The starting design was an antibody Fv modeled against the mitosis protein Dim1 from Hamiltosporidium. All structures and outcomes were computed, so every effect on binding is a prediction.

Target sequence: MENSILELKNSSEINQKIKNENKKLVVINFGHTDTFLYQHYNEIFKDLKFKLSLFIDFYNCQIPNVRELIQNLDLYDDVNIMCFYRQKHIKIDFSTGNNTKINFYIKSKEELIDIFTLMFKEAVKGKNIVLIPTDHTYNKFSEIN

Starting design: VH: QVQLQESGPGLVAPSQSLSITCTVSGFSLTNYDVNWVRQPPGKGLEWLGMIDEDGDTGYNSALKSRLSISKDNSKSQVFLKMNSLHTDDTARYYCAREGSNSFDYWGQGTTLTVSS VL: DIVLTQSPASLSASVGETVTITCRASGNIKLRVAWYQQKQGKSPQLLVYYEDILADGVPSRFSGSGSGTQYSLKINSLQPEDFGSYYCQHLSDYTSTFGGGTKLEIK

Structure prediction before any mutation:
């Protein structure tokens, strides 16, 4: 069975995908294969890559393969989903104080479609930080932890 | 190279059933939703229904009792069935691929005429 | 069910003019609006999706805007190839609806 989400194996491959993509949002799931959250997002990305193919490319990256990036990208969580547009890191503001990445559980594929679509729209307008509306369920996840 | 092509009977008598086939290429029905849309002569677009990658369906509520959508993933075919035809069902019938919150590729459509 | 009211139903304009077509929804549709162009005898073609994202290959003279229940398609500096019919669409899980259409004719 073919892996439907391309794995970026080192920082050079990451930089190449970010540098060479001028039209689409680049979304990278940084994590570890054996964690629930990494696999949860990997399965969602398999569907989303077709539904969002006009404006988003999705990738995976195993953190052990990019240890030199850990400190600079703050890759200390179980999952670290980060967005890039035309070589710039596009931050995601959930109004929880964390605005660099998705690092928590989001169950709904439809919510993720809305989030990534909004990320693209604002990035095209030149914004480096995108505010996600507070009517999403993200605050409930922090109560579990 | 994404393509959709509709084929159907062309002319059907009232009270009969319609069966239209959408044959797709350049993408897999296991990855994309397909929608059906019709357009009566000189009128606007009317959404009929859809089938998703898992085979789940949704229908226009005004037509739901007469519509059935199914697919065969191995043949790359989506099927629209409509029962109890009326002359008002005369239209051009399209299938369209759903991608990125829109219908990004459409078939050329096939004309159905419901006439005695 | 969401109902889309599209206006005007028909519009005459000259090459070089700017026109705006509006689409009003019966409820909040959360930017999930697409716009299609249909030329006589052809299938619809996607212009704009998710309120303001241009489809690949669509000229920049087309733009979408809106929020909540009110959405618009604007065509700057009309070209001869822009005449035809235009439709707005709302799309969500397992359902969709179209506006009634706007016929854009050369004056």
């Amino acid at each position: 069975m073919e892996n439907s989400i391309l794995e970026l194996k080192n920082s050079s491959e990451i930089n190449q995908k970010i540098k060479n993509e001028n039209k689409k949002l680049v979304v990278i799931n940084f994590g570890h294969t054996d964690t629930f959250l990494y696999q949860h997002y990997n399965e969602i990305f398999k569907d989303l890559k077709f539904k969002l193919s006009l404006f988003i490319d999705f990738y995976n990256c195993q953190i052990p393969n990019v240890r030199e990036l850990i400190q600079n990208l703050d890759l200390y969580d179980d999952v670290n989903i980060m967005c890039f547009y035309r070589q710039k890191h596009i931050k995601i503001d959930f109004s929880t104080g964390n605005n660099t990445k998705i690092n928590f559980y989001i169950k709904s594929k439809e919510e993720l479609i809305d989030i990534f679509t909004l990320m693209f729209k604002e990035a095209v307008k030149g914004k480096n930080i995108v505010l996600i509306p507070t009517d999403h369920t993200y605050n409930k996840f922090s109560e579990i932890n | 190279q994404v393509q959709l092509q509709e084929s159907g009977p062309g002319l059907v008598a009232p009270s009969q059933s319609l069966s239209i086939t959408c044959t797709v290429s350049g993408f897999s029905l296991t990855n994309y939703d397909v929608n059906w849309v019709r357009q009566p002569p000189g009128k606007g677009l009317e959404w009929l229904g859809m089938i998703d990658e898992d085979g789940d369906t949704g229908y226009n509520s005004a037509l739901k009792s007469r519509l059935s959508i199914s697919k065969d993933n191995s043949k790359s075919q989506v099927f629209l069935k409509m029962n109890s035809l009326h002359t008002d069902d005369t239209a051009r019938y399209y299938c369209a691929r759903e991608g990125s919150n829109s219908f990004d590729y459409w078939g050329q459509g096939t004309t159905l005429t419901v006439s005695s | 069910d969401i109902v889309l009211t599209q206006s005007p139903a028909s519009l005459s304009a000259s090459v070089g003019e700017t026109v705006t077509i509006t689409c009003r929804a019966s409820g909040n549709i959360k930017l999930r609006v697409a716009w299609y162009q249909q030329k006589q005898g052809k299938s619809p073609q996607l212009l704009v999706y998710y309120e303001d994202i241009l489809a690949d290959g669509v000229p920049s003279r087309f733009s979408g805007s809106g929020s909540g229940t009110q959405y618009s398609l604007k065509i700057n500096s009309l070209q001869p190839e822009d005449f035809g019919s235009y439709y707005c669409q709302h799309l969500s899980d397992y359902t969709s609806t179209f506006g009634g259409g706007t016929k854009l004719e050369i004056k």

Numbering is sequential along each chain; antibody residues are labeled heavy or light, and unlabeled residues belong to Dim1. Heavy Asn31 and Tyr32 rested on Phe50, heavy Asp33 and Glu53 paired with Lys51, and heavy Ser100 hydrogen-bonded to the backbone of Lys51 and Leu54. The light chain lay along a second, helical stretch, forming salt bridges with Glu110, Asp114 and Lys121.

Heavy Ser100→Met outperformed the starting design in silico and became the running best. This CDR-H3 position traded its hydrogen bonds for packing against Leu52, Phe55, Ile113 and Thr117. Burying a flexible nonpolar side chain probably outweighed those bonds and the lost light-chain contacts with Leu54 and Phe120.

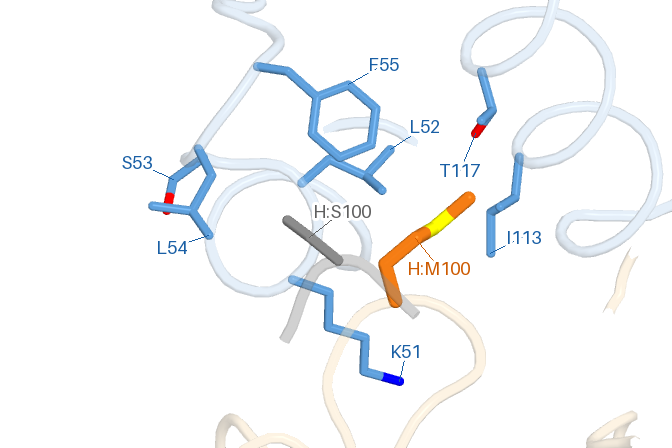
Heavy Ser100→Met near Leu52, Phe55, Ile113 and Thr117, with the old side chain gray, the new one orange and target residues blue. Here and below, any dashes link polar atoms that lie close in one sampled model; the text follows the consensus of the predictions, so the two can differ.

Heavy Gly99→Asn underperformed the running best by a wide margin. The CDR-H3 glycine had made no stable contact, yet the mutant could not be placed reliably. With heavy Met100 next door, the loop may have needed glycine's small size or flexibility.

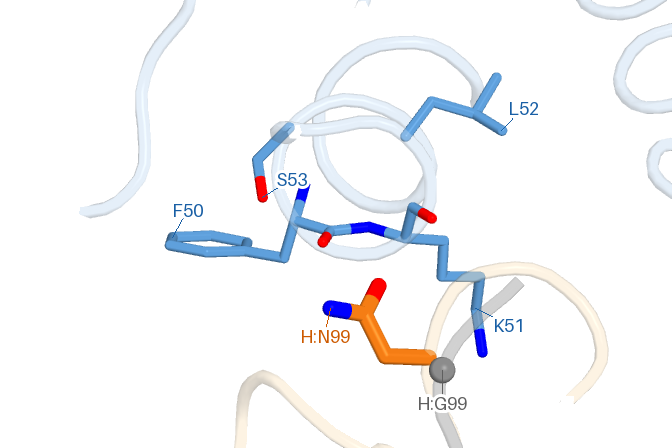
Heavy Gly99→Asn beside target residues Phe50 to Ser53.

Light Leu31→Gly also underperformed severely, leaving the binding mode uncertain. This CDR-L1 leucine had only grazed Lys121, so its target contacts do not explain the result.

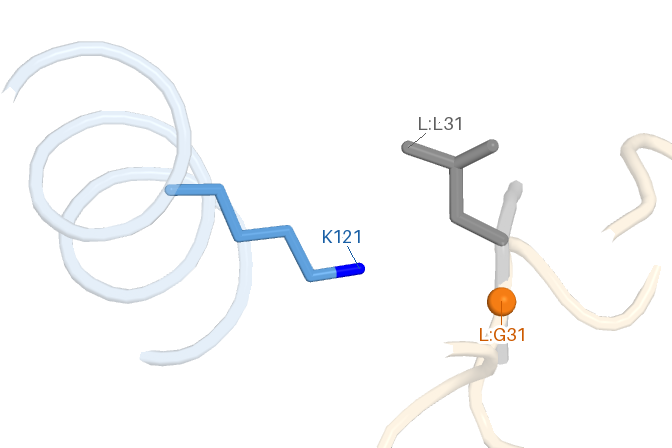
Light Leu31→Gly near Lys121.

Light Arg32→Glu + light Tyr50→Phe + light Ser92→Leu fell far short, with no dependable pose. The CDR-L1 arginine had paired with Glu110 and Asp114, the CDR-L2 tyrosine had hydrogen-bonded to Asp114, and the CDR-L3 serine had skimmed Glu110. Reversing a charge opposite two acids was a plausible cause, though not isolated.

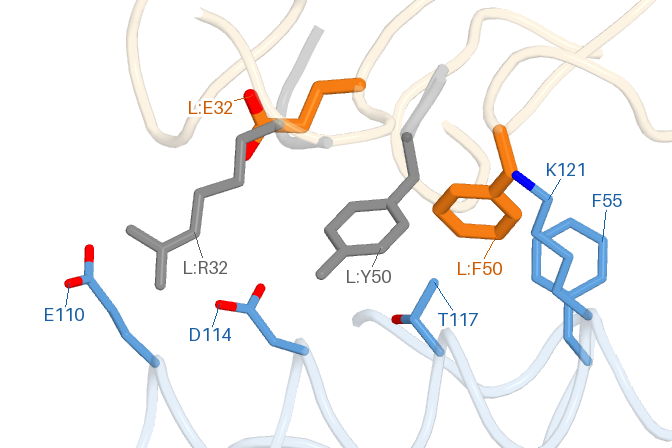
Light Tyr50→Phe and light Arg32→Glu near Glu110, Asp114 and Thr117.

Light Asp52→Phe + light Asp93→Phe underperformed heavily and docked unconvincingly. The first removed a CDR-L2 salt bridge to Lys121; the second put a bulky ring where CDR-L3 met Glu110. Either aromatic could have been unsuited to such charged surroundings.

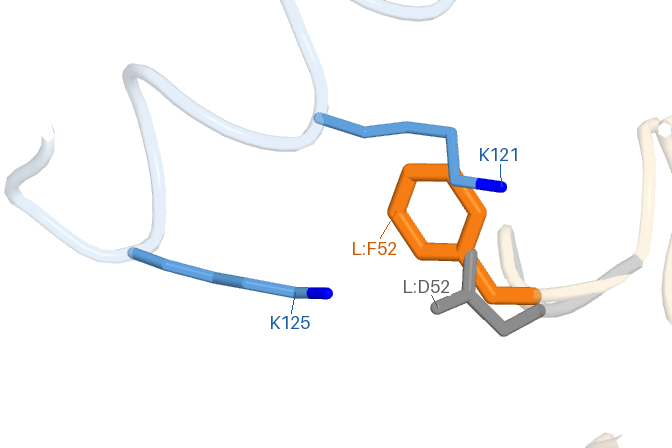
Light Asp52→Phe, laid onto the earlier design's pose, near Lys121 and Lys125.

Heavy Tyr32→Leu + light Asp93→Glu outperformed the running best, and both substitutions were carried forward. In CDR-H1, leucine gave up a hydrogen bond to the Phe50 backbone but packed against both Phe50 and Lys51. Light Glu93 kept the main-chain hydrogen bond to Glu110 without aspartate's close approach of like charges, perhaps because the longer side chain could turn away. Heavy Met100 gained a backbone bond to Lys51 and contact with Leu54 while leaving Thr117. Neither substitution could be credited alone.

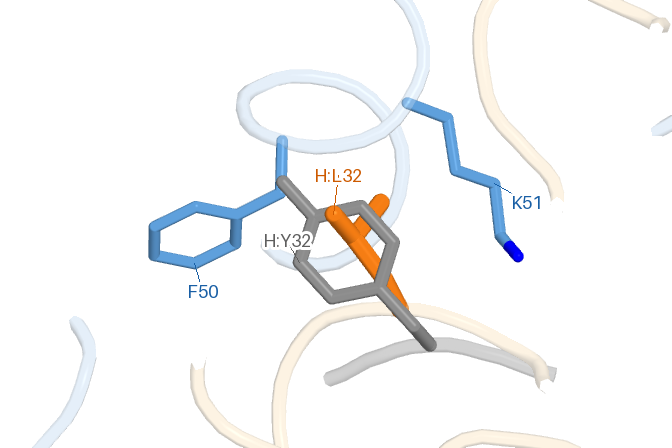
Heavy Tyr32→Leu beside Phe50 and Lys51.

With light Tyr50→Asn, in silico performance dropped sharply and the pose became unreliable. Tyrosine had lain across Asp114, Thr117 and Lys121 and hydrogen-bonded to Asp114. Asparagine was probably too short to cover that helical surface.

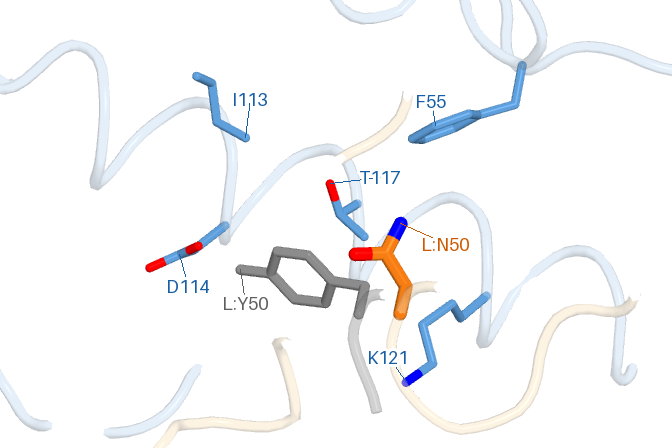
Light Tyr50→Asn near Asp114, Thr117 and Lys121.

Light Tyr49→Gly + light Tyr50→Phe + light Asp52→Phe greatly underperformed, again without a trustworthy complex. Together they removed a framework ring that brushed Phe55, the hydroxyl facing Asp114 and a salt bridge to Lys121. Their separate effects were unresolved.

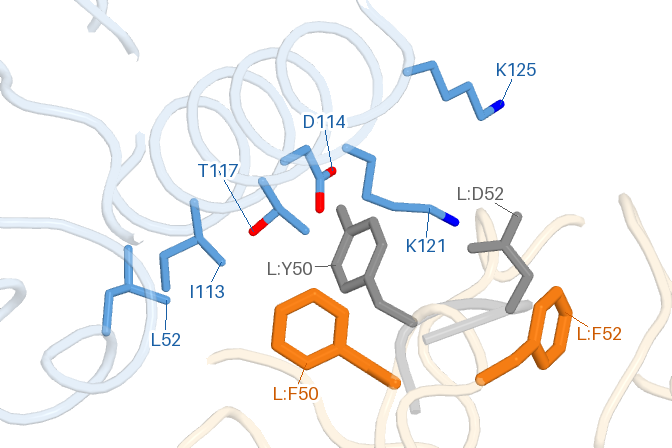
Light Tyr50→Phe and light Asp52→Phe near Asp114, Thr117 and Lys121.

The reversion heavy Met100→Ser underperformed. Serine added a hydrogen bond to the Lys51 backbone and still touched Leu54 and Phe55, and light Ile53 regained Phe120, but contact with Leu52 disappeared. Alongside heavy Gly99, methionine's deeper nonpolar reach again seemed preferable.

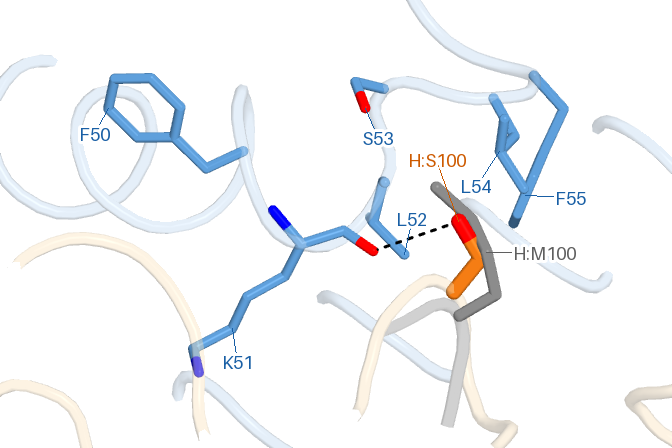
Heavy Met100→Ser beside target residues Phe50 to Phe55.

Heavy Asn31→Ser + heavy Gly99→Asp + light Glu93→Tyr trailed far behind and could not be positioned with confidence. The original residues had contacted Phe50, Lys51 (marginally) and Glu110, respectively. The result echoed the earlier replacement of glycine beside heavy Met100, although either accompanying substitution might have contributed.

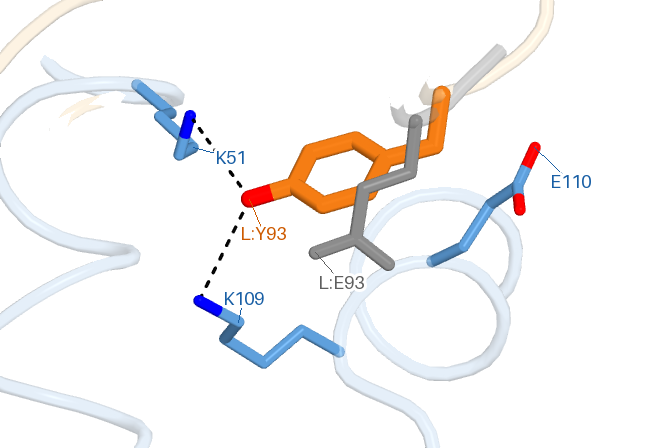
Light Glu93→Tyr near Lys51, Lys109 and Glu110.

Heavy Asn31→Asp + light Glu93→Asp underperformed markedly. In CDR-H1, heavy Asp31 still rested on Phe50, but light Asp93 brought back the close like charge at Glu110, and heavy Glu53 lost its salt bridge to Lys51. Poorer charge matching was therefore a likely explanation.

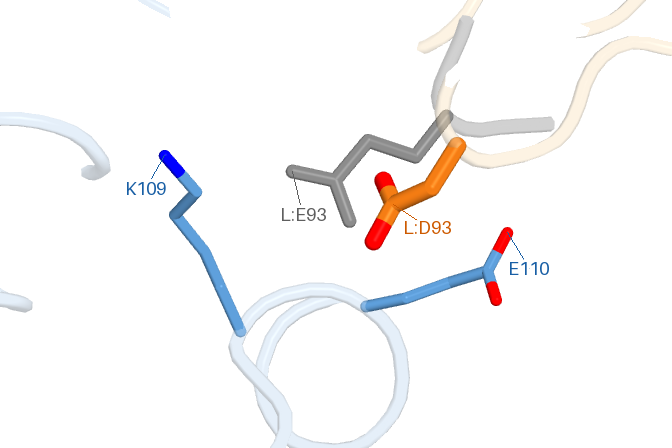
Light Glu93→Asp near Lys109 and Glu110.

Heavy Asn31→Ser + heavy Glu53→Met also underperformed. Serine preserved contact with Phe50. In CDR-H2, methionine packed against Asp47 and removed the repulsion there, but forfeited salt bridges to Lys51 and Lys109, which probably mattered more.

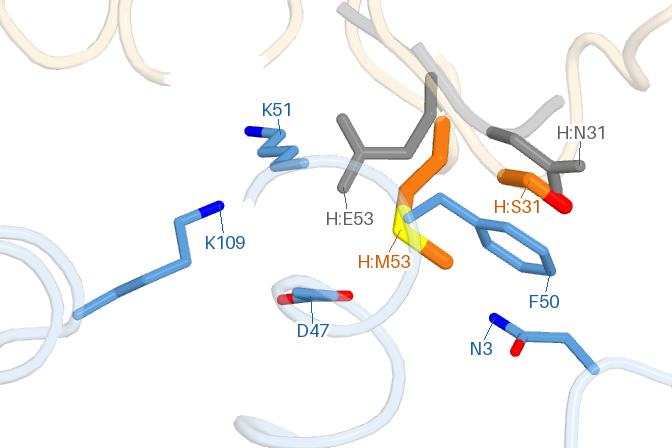
Heavy Glu53→Met and heavy Asn31→Ser near Asp47, Phe50, Lys51 and Lys109.

Heavy Leu32→Tyr + heavy Gly99→Asn + heavy Met100→Ser far outperformed the running best and replaced it. The pose shifted. Heavy Asn99 hydrogen-bonded to both the side chain and backbone of Ser53 and packed against Leu54, while heavy Ser100 bonded to the backbone of Lys51 and Leu54. Heavy Tyr32 kept only the Phe50 contact. Heavy Asp104 and light Tyr49 closed onto Leu54, and light Tyr50 onto Phe55. Salt bridges from heavy Asp33 to Lys51 and heavy Glu53 to Lys109 were lost, as was packing of light Arg32 on Glu110.

Heavy Gly99→Asn and heavy Met100→Ser had each underperformed singly, suggesting that the smaller serine let asparagine reach the target's Ser53 loop. The restored tyrosine's share was not isolated.

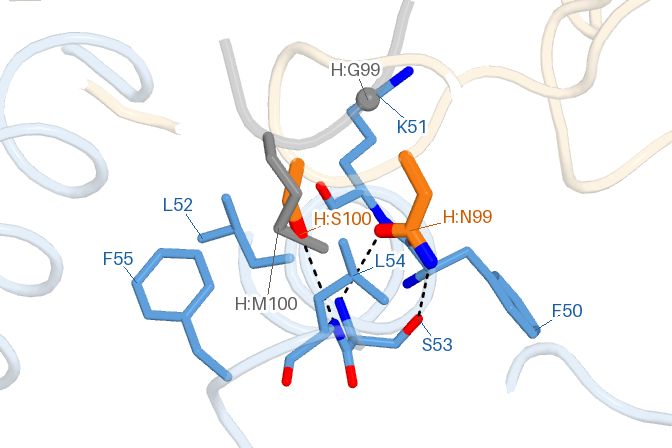
Heavy Met100→Ser and heavy Gly99→Asn beside target residues Phe50 to Phe55.

Light Asp56→Asn performed about level with the running best and was not retained. Its CDR-L2 salt bridge to Lys23 became a hydrogen bond and packing persisted, suggesting that a neutral polar group sufficed.

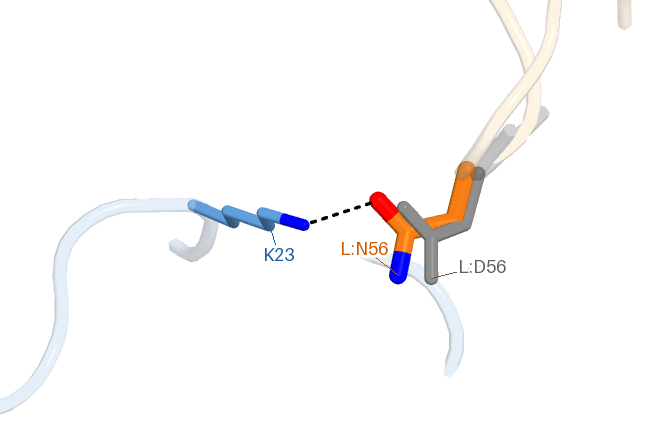
Light Asp56→Asn beside Lys23.

Heavy Asn31→Ser + heavy Ser100→Met underperformed drastically, with no credible pose. The replaced residues had touched Phe50 and the Lys51–Phe55 segment, respectively. Since heavy Ser31 had been accommodated in an earlier complex, a conflict between heavy Met100 and Asn99 seemed the likelier cause.

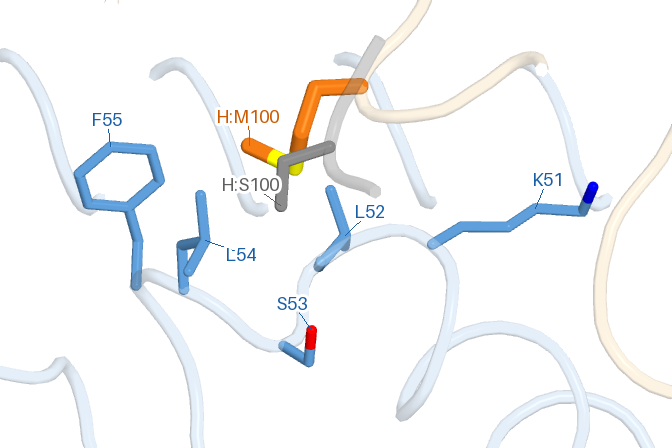
Heavy Ser100→Met beside target residues Lys51 to Phe55.

Heavy Asn31→Leu + heavy Asp104→Glu underperformed. Leucine kept Phe50 and additionally reached Met1 and Asn3, while the CDR-H3 glutamate stayed against Leu54. These contacts gave no clear reason for the decline.

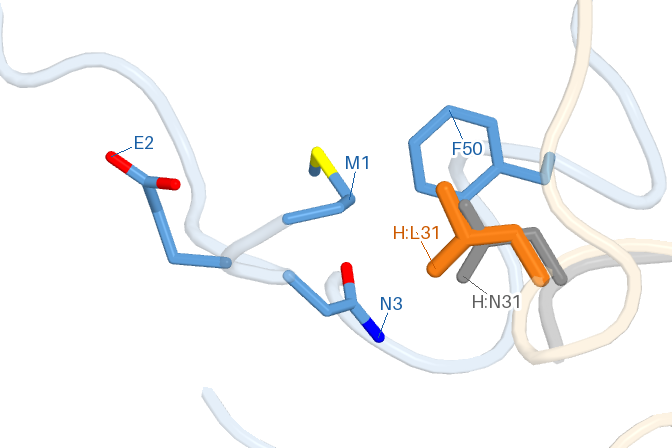
Heavy Asn31→Leu near Met1, Asn3 and Phe50.

Heavy Asn99→Asp + light Glu51→Ala likewise underperformed in silico. Aspartate reproduced asparagine's contacts with Ser53 and Leu54, whereas alanine abandoned a CDR-L2 salt bridge to Lys121. That loss may have been responsible, although adding charge beside Leu54 could also have been costly.

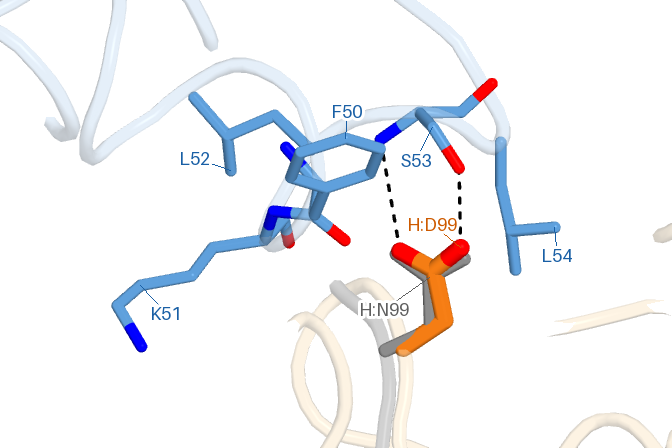
Heavy Asn99→Asp beside target residues Phe50 to Leu54.

The best design overall was thus the mutant from heavy Leu32→Tyr + heavy Gly99→Asn + heavy Met100→Ser. It far outperformed the start in silico and had a confidently modeled interface. After the reversions, its net changes were only heavy Gly99→Asn + light Asp93→Glu.

Final design: VH: QVQLQESGPGLVAPSQSLSITCTVSGFSLTNYDVNWVRQPPGKGLEWLGMIDEDGDTGYNSALKSRLSISKDNSKSQVFLKMNSLHTDDTARYYCARENSNSFDYWGQGTTLTVSS VL: DIVLTQSPASLSASVGETVTITCRASGNIKLRVAWYQQKQGKSPQLLVYYEDILADGVPSRFSGSGSGTQYSLKINSLQPEDFGSYYCQHLSEYTSTFGGGTKLEIK

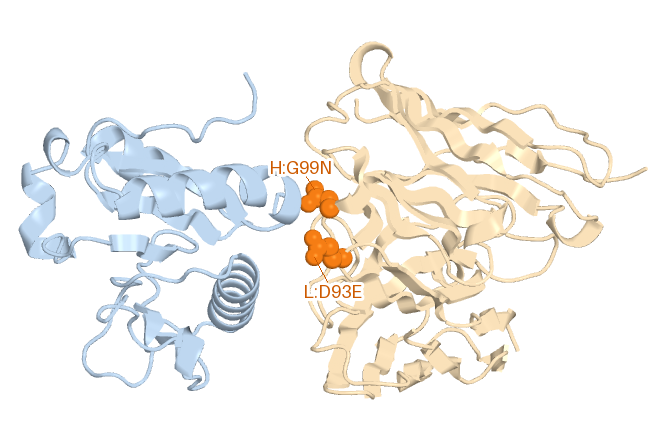
The whole final complex, with the target pale blue, the antibody pale orange and side chains that differ from the start as orange spheres.

The predictions favored gripping the Lys51–Phe55 segment with small polar side chains, heavy Asn99 and Ser100, while heavy Asn31 and Tyr32 covered Phe50. Light Tyr49, Tyr50 and Ile53 supplied aromatic and aliphatic packing over Leu54, Phe55, Thr117 and Phe120. Complementary charges surrounded this core: heavy Glu53 for Lys51, light Arg32 for Asp114, and light Glu51 and Asp52 for Lys121. Glutamate appeared preferable to aspartate at light 93, although that exchange was never tested alone, and light 56 accepted an acid or an amide. The models argued against pairing heavy Met100 with Asn99 or Asp99, shrinking light Leu31 or Tyr50, and combinations that stripped the charged partners from Lys51, Asp114 or Lys121.